# Fitting a nanobody to the strands and loops of bL21

A protein surface made of exposed strands and loops poses an awkward chemical problem. Its backbone groups and polar side chains are already well served by water, and its greasy patches lie scattered among them, so a binder has to pay for the water it displaces. The site considered here, on the bacterial large ribosomal subunit protein bL21, mixed threonines, amides and acids with a few hydrophobic residues.

Target sequence: MYAVVKTGGKEYKISKGDLVRVEKLEGKVGDQVTLSDVLMVSDEGQVQVGTPFLANTMITGEIVQEIKGKKVLTYKMKRRKNYRRFKGHRQTYTYLKVNDIQTGTME

Starting nanobody: EVQLLESGGGEVQPGGSLRLSCAASGFTFSDYNMSWYRQAPGKQREWVSTIYPSGSTRYAESVKGRFTISRDNAKNTLYLQMSSLRAEDTAVYYCATQIRLGPRASGVYKIYWGQGTLVTVKP

Folding the sequences together gives this model.
Amino acid sequence: MYAVVKTGGKEYKISKGDLVRVEKLEGKVGDQVTLSDVLMVSDEGQVQVGTPFLANTMITGEIVQEIKGKKVLTYKMKRRKNYRRFKGHRQTYTYLKVNDIQTGTME
Amino acid sequence: EVQLLESGGGEVQPGGSLRLSCAASGFTFSDYNMSWYRQAPGKQREWVSTIYPSGSTRYAESVKGRFTISRDNAKNTLYLQMSSLRAEDTAVYYCATQIRLGPRASGVYKIYWGQGTLVTVKP
């Protein structure tokens, strides 16, 4: 059983037990979270596709780690108008452990 | 800061009724979905019902037609009216809400739970 979810503008194929790296969230390690933007679920050959999202699907997970990625340096000078800054940047990521993909019956 | 406090649990006979309440604080109650979940001994916590800010409601198939979720935004209180209770409804019932983590586009929410209230339906 797997689902495709959309978060932070990106799509992820996930299954129960997966560790997923997403853009930084404001939660803390240990927080229980849900992913609301589920595009599809596949279970034993049965596929449900949302338009755009499945309303009756809940994916639960837990924040397990927050880390900073490698520093990314922009070293190309593009041109005029003082647009030549050296810029160091480290993106912060959150690791989510996928605990369950739950489907419910809704009216 | 977010606090959810359930009450109204107890023992009932099969076919009986109970009304659960959940007092909420620490967030703008009227802006958020509110839900009931339950956990029977030895089982996973399962979704029961959700009520949306619009007043729209949704129910798990196992409780549809027997349970009614409602909210009173003036009192910051969520309710679950349970009727035609069965032995399989015996569980700890939890009030829950989901509050957005990060930008709207992330689609990720933190779940907040109450401590639960026990409902026992005697066989």

All structures and outcomes below came from computer predictions, and none was measured. In each round, mutations were made to the best design so far, the incumbent, and judged against it. Residues are numbered sequentially along each chain, without an antibody numbering scheme.

## The CDR2 and CDR3 loops

Round 1 changed the binder's tyrosine 59 to proline and glycine 107 to glutamine. For this variant, predicted affinity fell relative to the starting design. Tyr59 had rested against target Glu107, while the Gly107 backbone had hydrogen-bonded to target Ser36. The variant could not be placed reliably on the target. Both mutations restrict the shapes a backbone can adopt, and either could have been responsible.

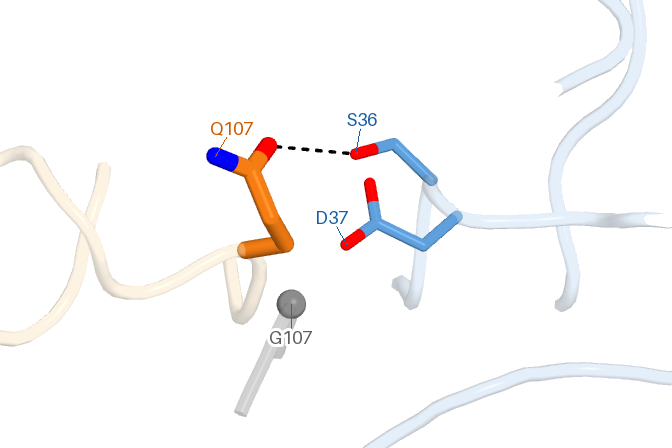
Glycine 107 to glutamine, with the old residue in gray, the new one in orange and target Ser36 and Asp37 in blue. Throughout, dashed lines are the polar contacts of just the one model drawn; some don't hold up in repeat predictions, and the text doesn't count them.

In round 2, alanine 105 to serine made the modelled binder no more or less sticky. Both residues only grazed target Asp37, so the added hydroxyl apparently had little to do. The starting design remained the incumbent.

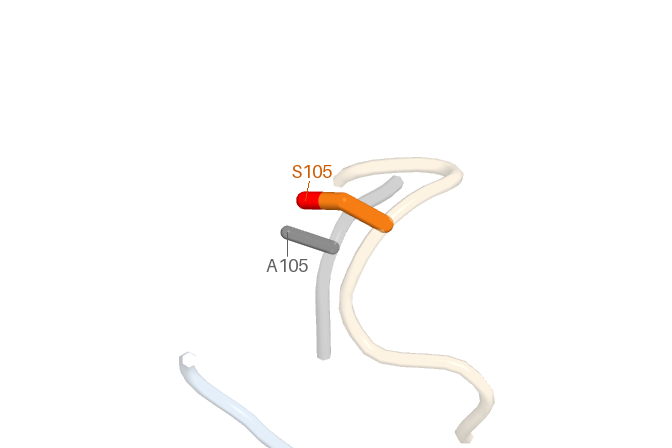
Alanine 105 to serine, with no target residue near enough to draw.

Round 3 paired valine 108 to serine with isoleucine 111 to valine, which severely compromised predicted affinity. In CDR3, Val108 had nestled against target Leu25, Val33 and Leu35. Ile111 had covered target Val33 and Thr34 while pairing its backbone with that of Gln32. No dependable pose emerged for the variant, plausibly because both mutations removed hydrophobic surface from the same patch.

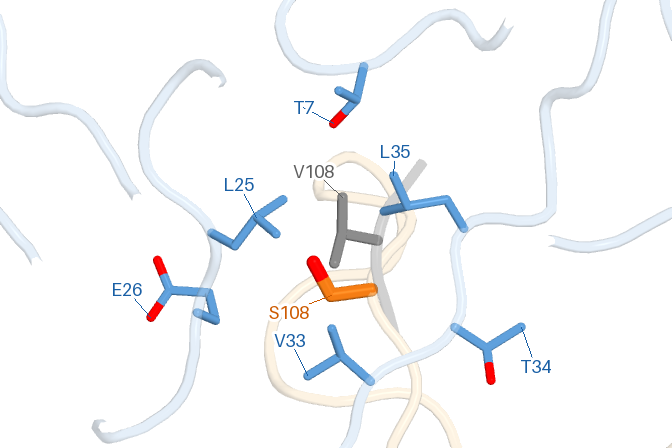
Valine 108 to serine among target residues including Leu25, Val33 and Leu35.

In round 4, changing arginine 58 to methionine greatly improved the binder's predicted grip. In CDR2, Arg58 had leaned only on target Met106, whereas methionine also reached Asn56, Gly104 and Thr105. A flexible, uncharged chain could probably settle there without the cost of stripping water from a charge. This variant became the incumbent.

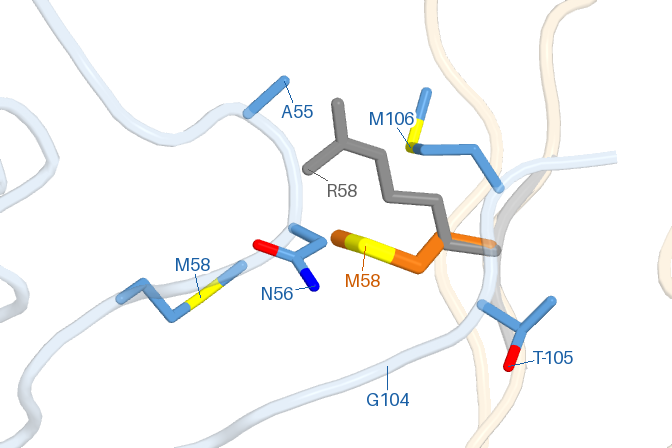
Arginine 58 to methionine near target Asn56, Gly104, Thr105 and Met106, with the old binder laid onto the new pose.

Round 5 tried glycine 107 to threonine, and its computed effect was to reduce binding. Threonine pressed against target Asp37 but gave up glycine's backbone hydrogen bonds to Ser36. Neighbouring contacts went too, including the bond from binder Ser106 to target Thr7, although binder Tyr37 gained a hold on target Gln102. A branched side chain may have pushed the loop out of position.

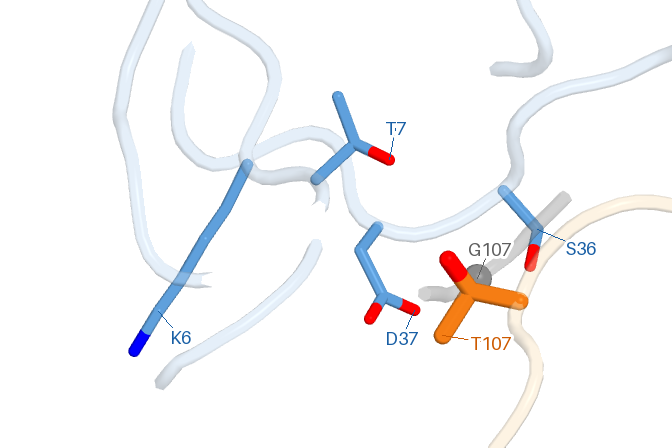
Glycine 107 to threonine beside target Lys6, Thr7, Ser36 and Asp37.

Round 6 combined the binder's methionine 58 to threonine with serine 106 to glycine, and expected affinity dropped. The shorter Thr58 kept target Thr105 and Met106 but no longer reached Asn56 or Gly104. Gly106 lost the backbone bond to target Thr7 and merely brushed Asp37. Reduced packing, a floppier loop or both could explain the result.

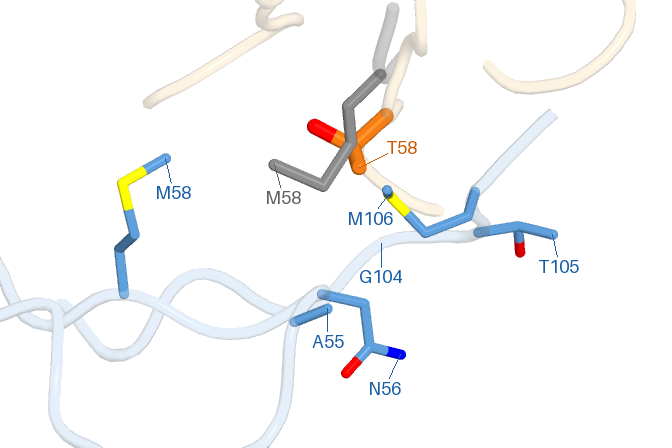
Methionine 58 to threonine facing target Asn56, Gly104, Thr105 and Met106.

In round 7, methionine 58 to leucine left the binder about as sticky in the prediction. Leucine met target Asn56, Gly104, Thr105 and Met106 just as methionine had, suggesting that nonpolar bulk and reach mattered more than the sulfur. The incumbent kept its methionine.

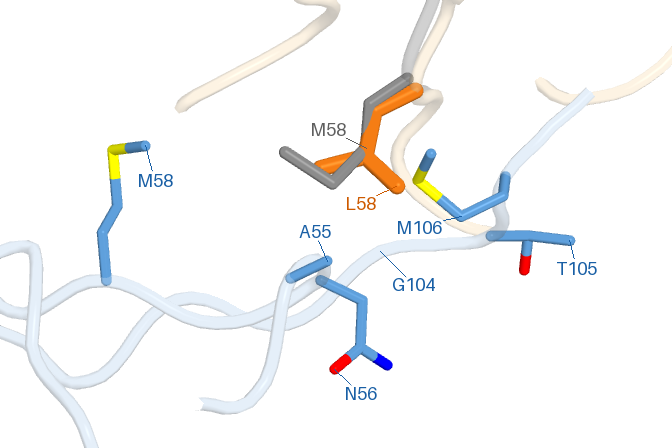
Methionine 58 to leucine facing target Asn56, Gly104, Thr105 and Met106.

## CDR1 and the first half of CDR3

Round 8 changed leucine 101 to phenylalanine, a mutation that sharply cut predicted affinity. The ring retained leucine's contacts with target Glu26 and Gly27 and added Val33. Despite some other gains, binder Met58 and Tyr59 lost their hold on target Thr105, and binder Trp47 left target Gly104. The larger side chain may have tilted the nanobody, buying local contact at the expense of the CDR2 side.

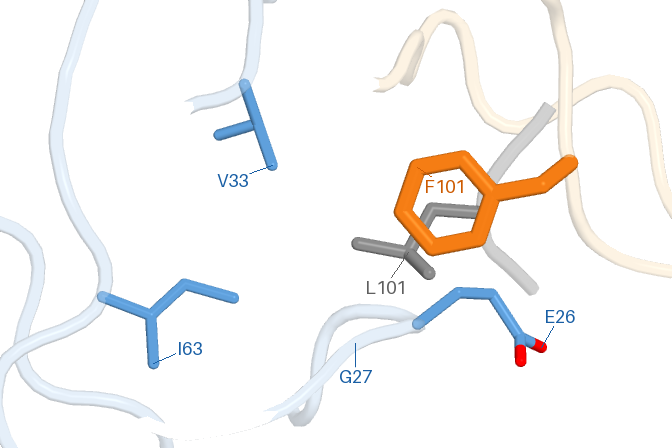
Leucine 101 to phenylalanine near target Glu26, Gly27, Val33 and Ile63.

Round 9 grafted asparagine 33 to isoleucine and alanine 105 to serine onto the incumbent, improving its modelled grip. In CDR1, Asn33 had made no steady contact, and Ile33 just skimmed the target's own Met58. Binder position 105 stayed at the fringe near target Asp37, while framework Tyr37 gained packing and a hydrogen bond with target Gln102. The serine's neutral result in round 2 hinted at a role for isoleucine, but that mutation was never tested alone, and its faint contact explained little. Both mutations were carried forward.

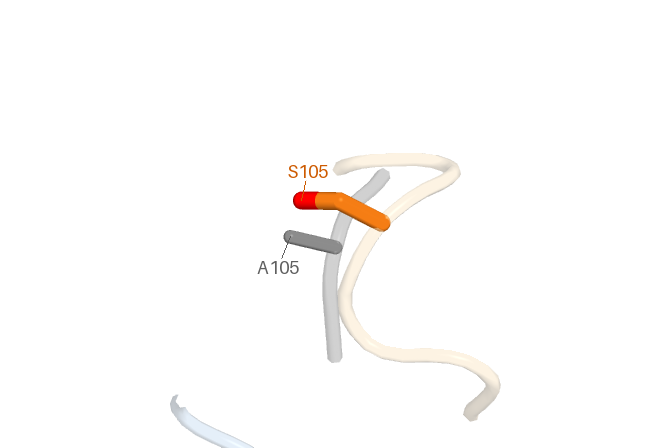
Alanine 105 to serine, with no target residue within drawing range.

## CDR3 along the target's strand

Round 10 changed tyrosine 109 to glutamate, which essentially left predicted binding as it was. The ring's contact with target Ser36 disappeared, but the backbone hydrogen bond to target Thr34 survived. Such a bond does not require any particular side chain, which probably explained the tolerance.

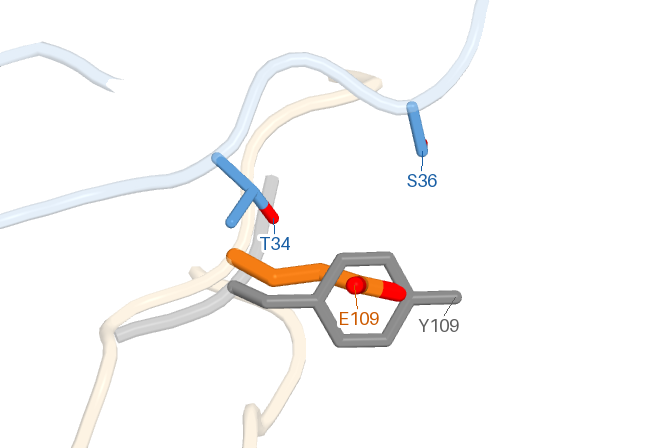
Tyrosine 109 to glutamate beside target Thr34 and Ser36.

Round 11 tried the opposite charge, tyrosine 109 to lysine, and computed affinity stayed level. Again the bond to target Thr34 held while the Ser36 contact went. Elsewhere, binder Arg104 and Ser105 gained bonds to target Glu26, as binder Ser106 and Tyr59 lost theirs to target Thr7 and Thr105. Charge at position 109 seemed to matter little, and the incumbent kept tyrosine.

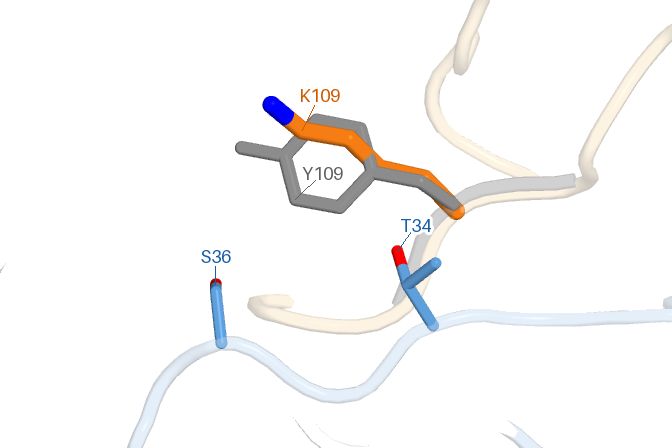
Tyrosine 109 to lysine beside target Thr34 and Ser36.

In round 12, glycine 107 to leucine together with isoleucine 111 to threonine rendered the modelled binder far less sticky. Gly107 had paired with the backbone of target Ser36, and Ile111 had lain across target Gln32, Val33 and Thr34. Without a trustworthy pose for the variant, crowding at 107 and lost hydrophobic contact at 111 both remained possible causes.

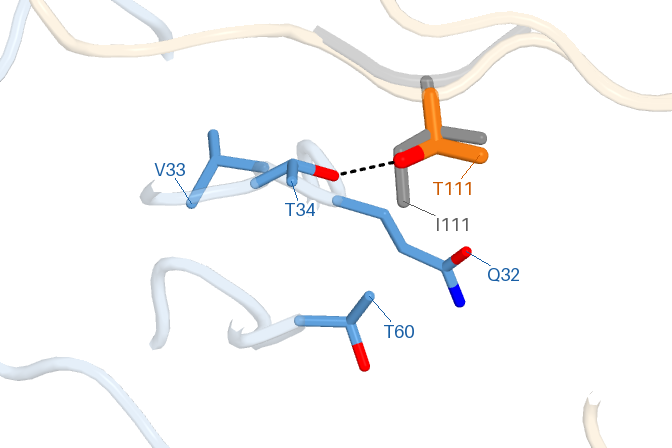
Isoleucine 111 to threonine with target Gln32, Val33, Thr34 and Thr60.

Round 13 made a single mutation, isoleucine 111 to phenylalanine, and it badly compromised expected affinity. Isoleucine had supplied both backbone pairing and packing along the target strand from Gln32 to Thr34, but the variant found no convincing position. Since phenylalanine is also hydrophobic, the likely problem was the size and shape of its flat ring.

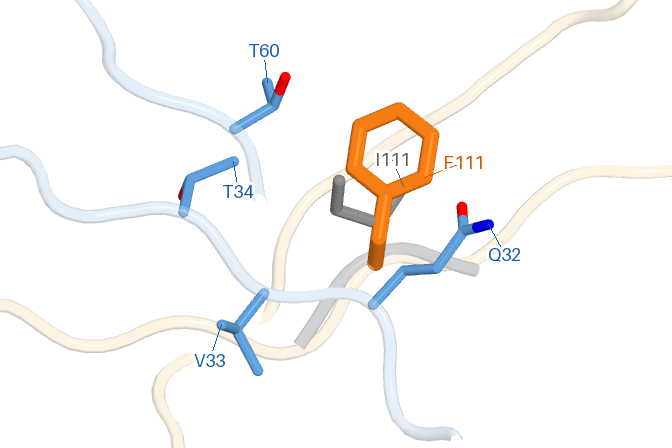
Isoleucine 111 to phenylalanine with target Gln32, Val33, Thr34 and Thr60.

In round 14, introducing serine 106 to asparagine and isoleucine 111 to threonine greatly loosened the predicted grip. Asn106 kept the backbone bond to target Thr7 and added a bond to Gly8. Thr111 still paired with the backbone of target Gln32, but isoleucine's packing on Gln32, Val33 and Thr34 was gone. That loss looked the likelier cause, although the mutations were not separated.

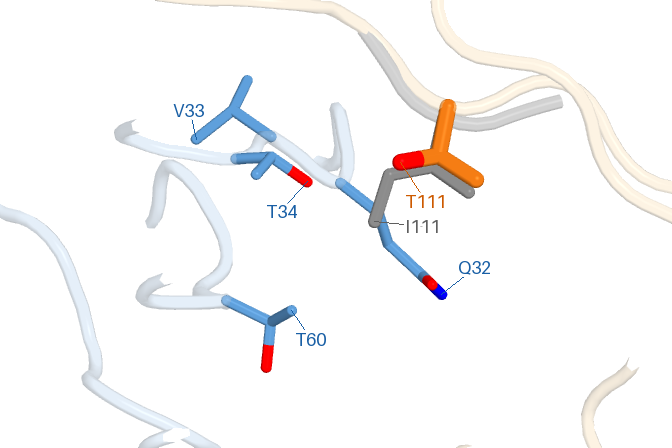
Isoleucine 111 to threonine near target Gln32, Val33, Thr34 and Thr60.

Round 15 changed serine 106 to proline, and its effect was to boost computed binding. Proline gave up the backbone bond to target Thr7 and scarcely reached Asp37. However, binder Arg104 and Ser105 now made backbone hydrogen bonds to target Glu26, with Arg104 also lying against it. Proline's ring restricts the backbone and may have held the loop in a shape that suited those neighbours. This variant became the incumbent.

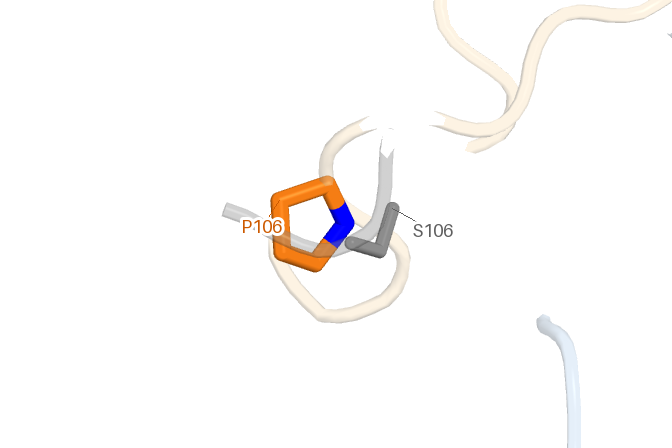
Serine 106 to proline, with no target residue close enough to appear.

Round 16 combined glycine 107 to serine with tyrosine 109 to glycine, and predicted affinity fell. Ser107 kept the bonds to target Ser36 and added contacts with Asp37, while Gly109 stayed paired with target Thr34. The contacts did not explain the decline. Glycine is a poor strand former and might have slackened position 109, or serine might have strained position 107.

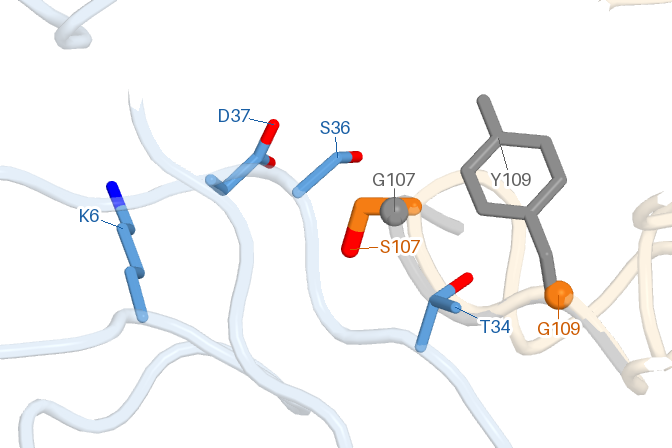
Glycine 107 to serine and tyrosine 109 to glycine, with target Lys6, Thr34, Ser36 and Asp37.

## CDR2 and the target's C terminus

In round 17, tyrosine 59 to arginine made the binder neither more nor less sticky in the prediction. Arginine preserved the backbone pairing with target Thr105 and replaced tyrosine's packing on target Glu107 with a salt bridge. The attraction may only have repaid the lost packing and the cost of drawing charges out of water. The incumbent stood.

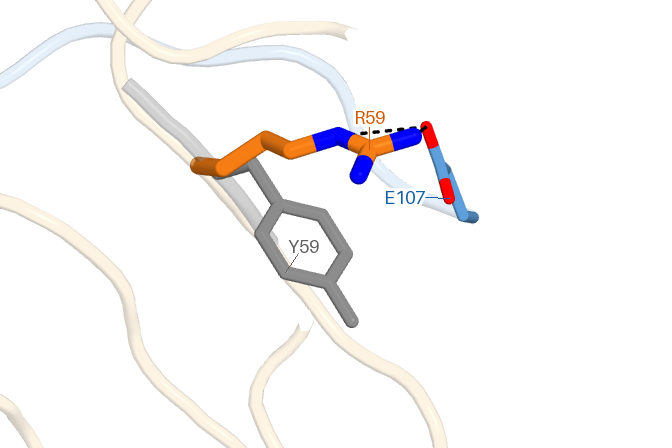
Tyrosine 59 to arginine beside target Glu107.

## What this surface asks of a binder

The best design overall was the incumbent from round 15, predicted to bind far better than the start. It carried asparagine 33 to isoleucine, arginine 58 to methionine, alanine 105 to serine and serine 106 to proline.

Final sequence: EVQLLESGGGEVQPGGSLRLSCAASGFTFSDYIMSWYRQAPGKQREWVSTIYPSGSTMYAESVKGRFTISRDNAKNTLYLQMSSLRAEDTAVYYCATQIRLGPRSPGVYKIYWGQGTLVTVKP

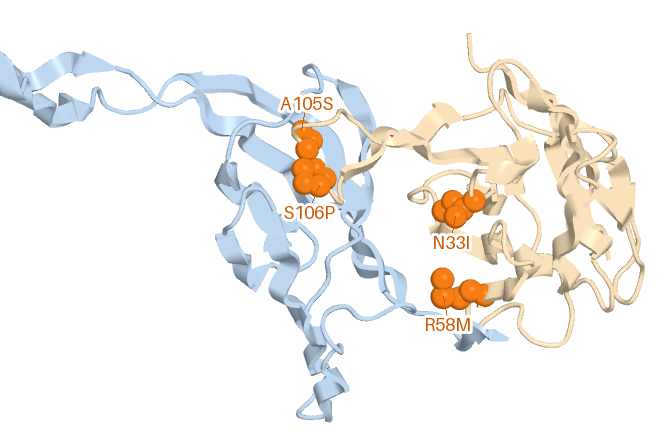
The whole final complex, with the target in pale blue, the binder in pale orange and side chains that differ from the start as orange spheres.

The predictions favored a binder that paired its backbone with two stretches of the target, CDR3 along Gln32 to Ser36 and CDR2 along Thr105 to Glu107, and supported that pairing with well-fitted nonpolar side chains. On the binder, this meant methionine or leucine at 58, leucine at 101 and isoleucine at 111. Valine at 108 probably belonged with them, though it was only changed alongside another residue.

For the shape of CDR3, they favored proline at 106 and glycine at 107, where every variant carrying a replacement fared worse. Ile33 and Ser105 helped as a pair. Positions 59 and 109, which bonded through their backbones, accepted the charged residues tried without a predicted gain.

The choices to avoid were phenylalanine at 101 or 111, arginine at 58 and, on the weaker evidence of paired mutations, small polar residues at 58, 108 or 111. Extra contacts alone were a poor guide, since a side chain could touch more of this target while the predicted binding of the whole nanobody declined.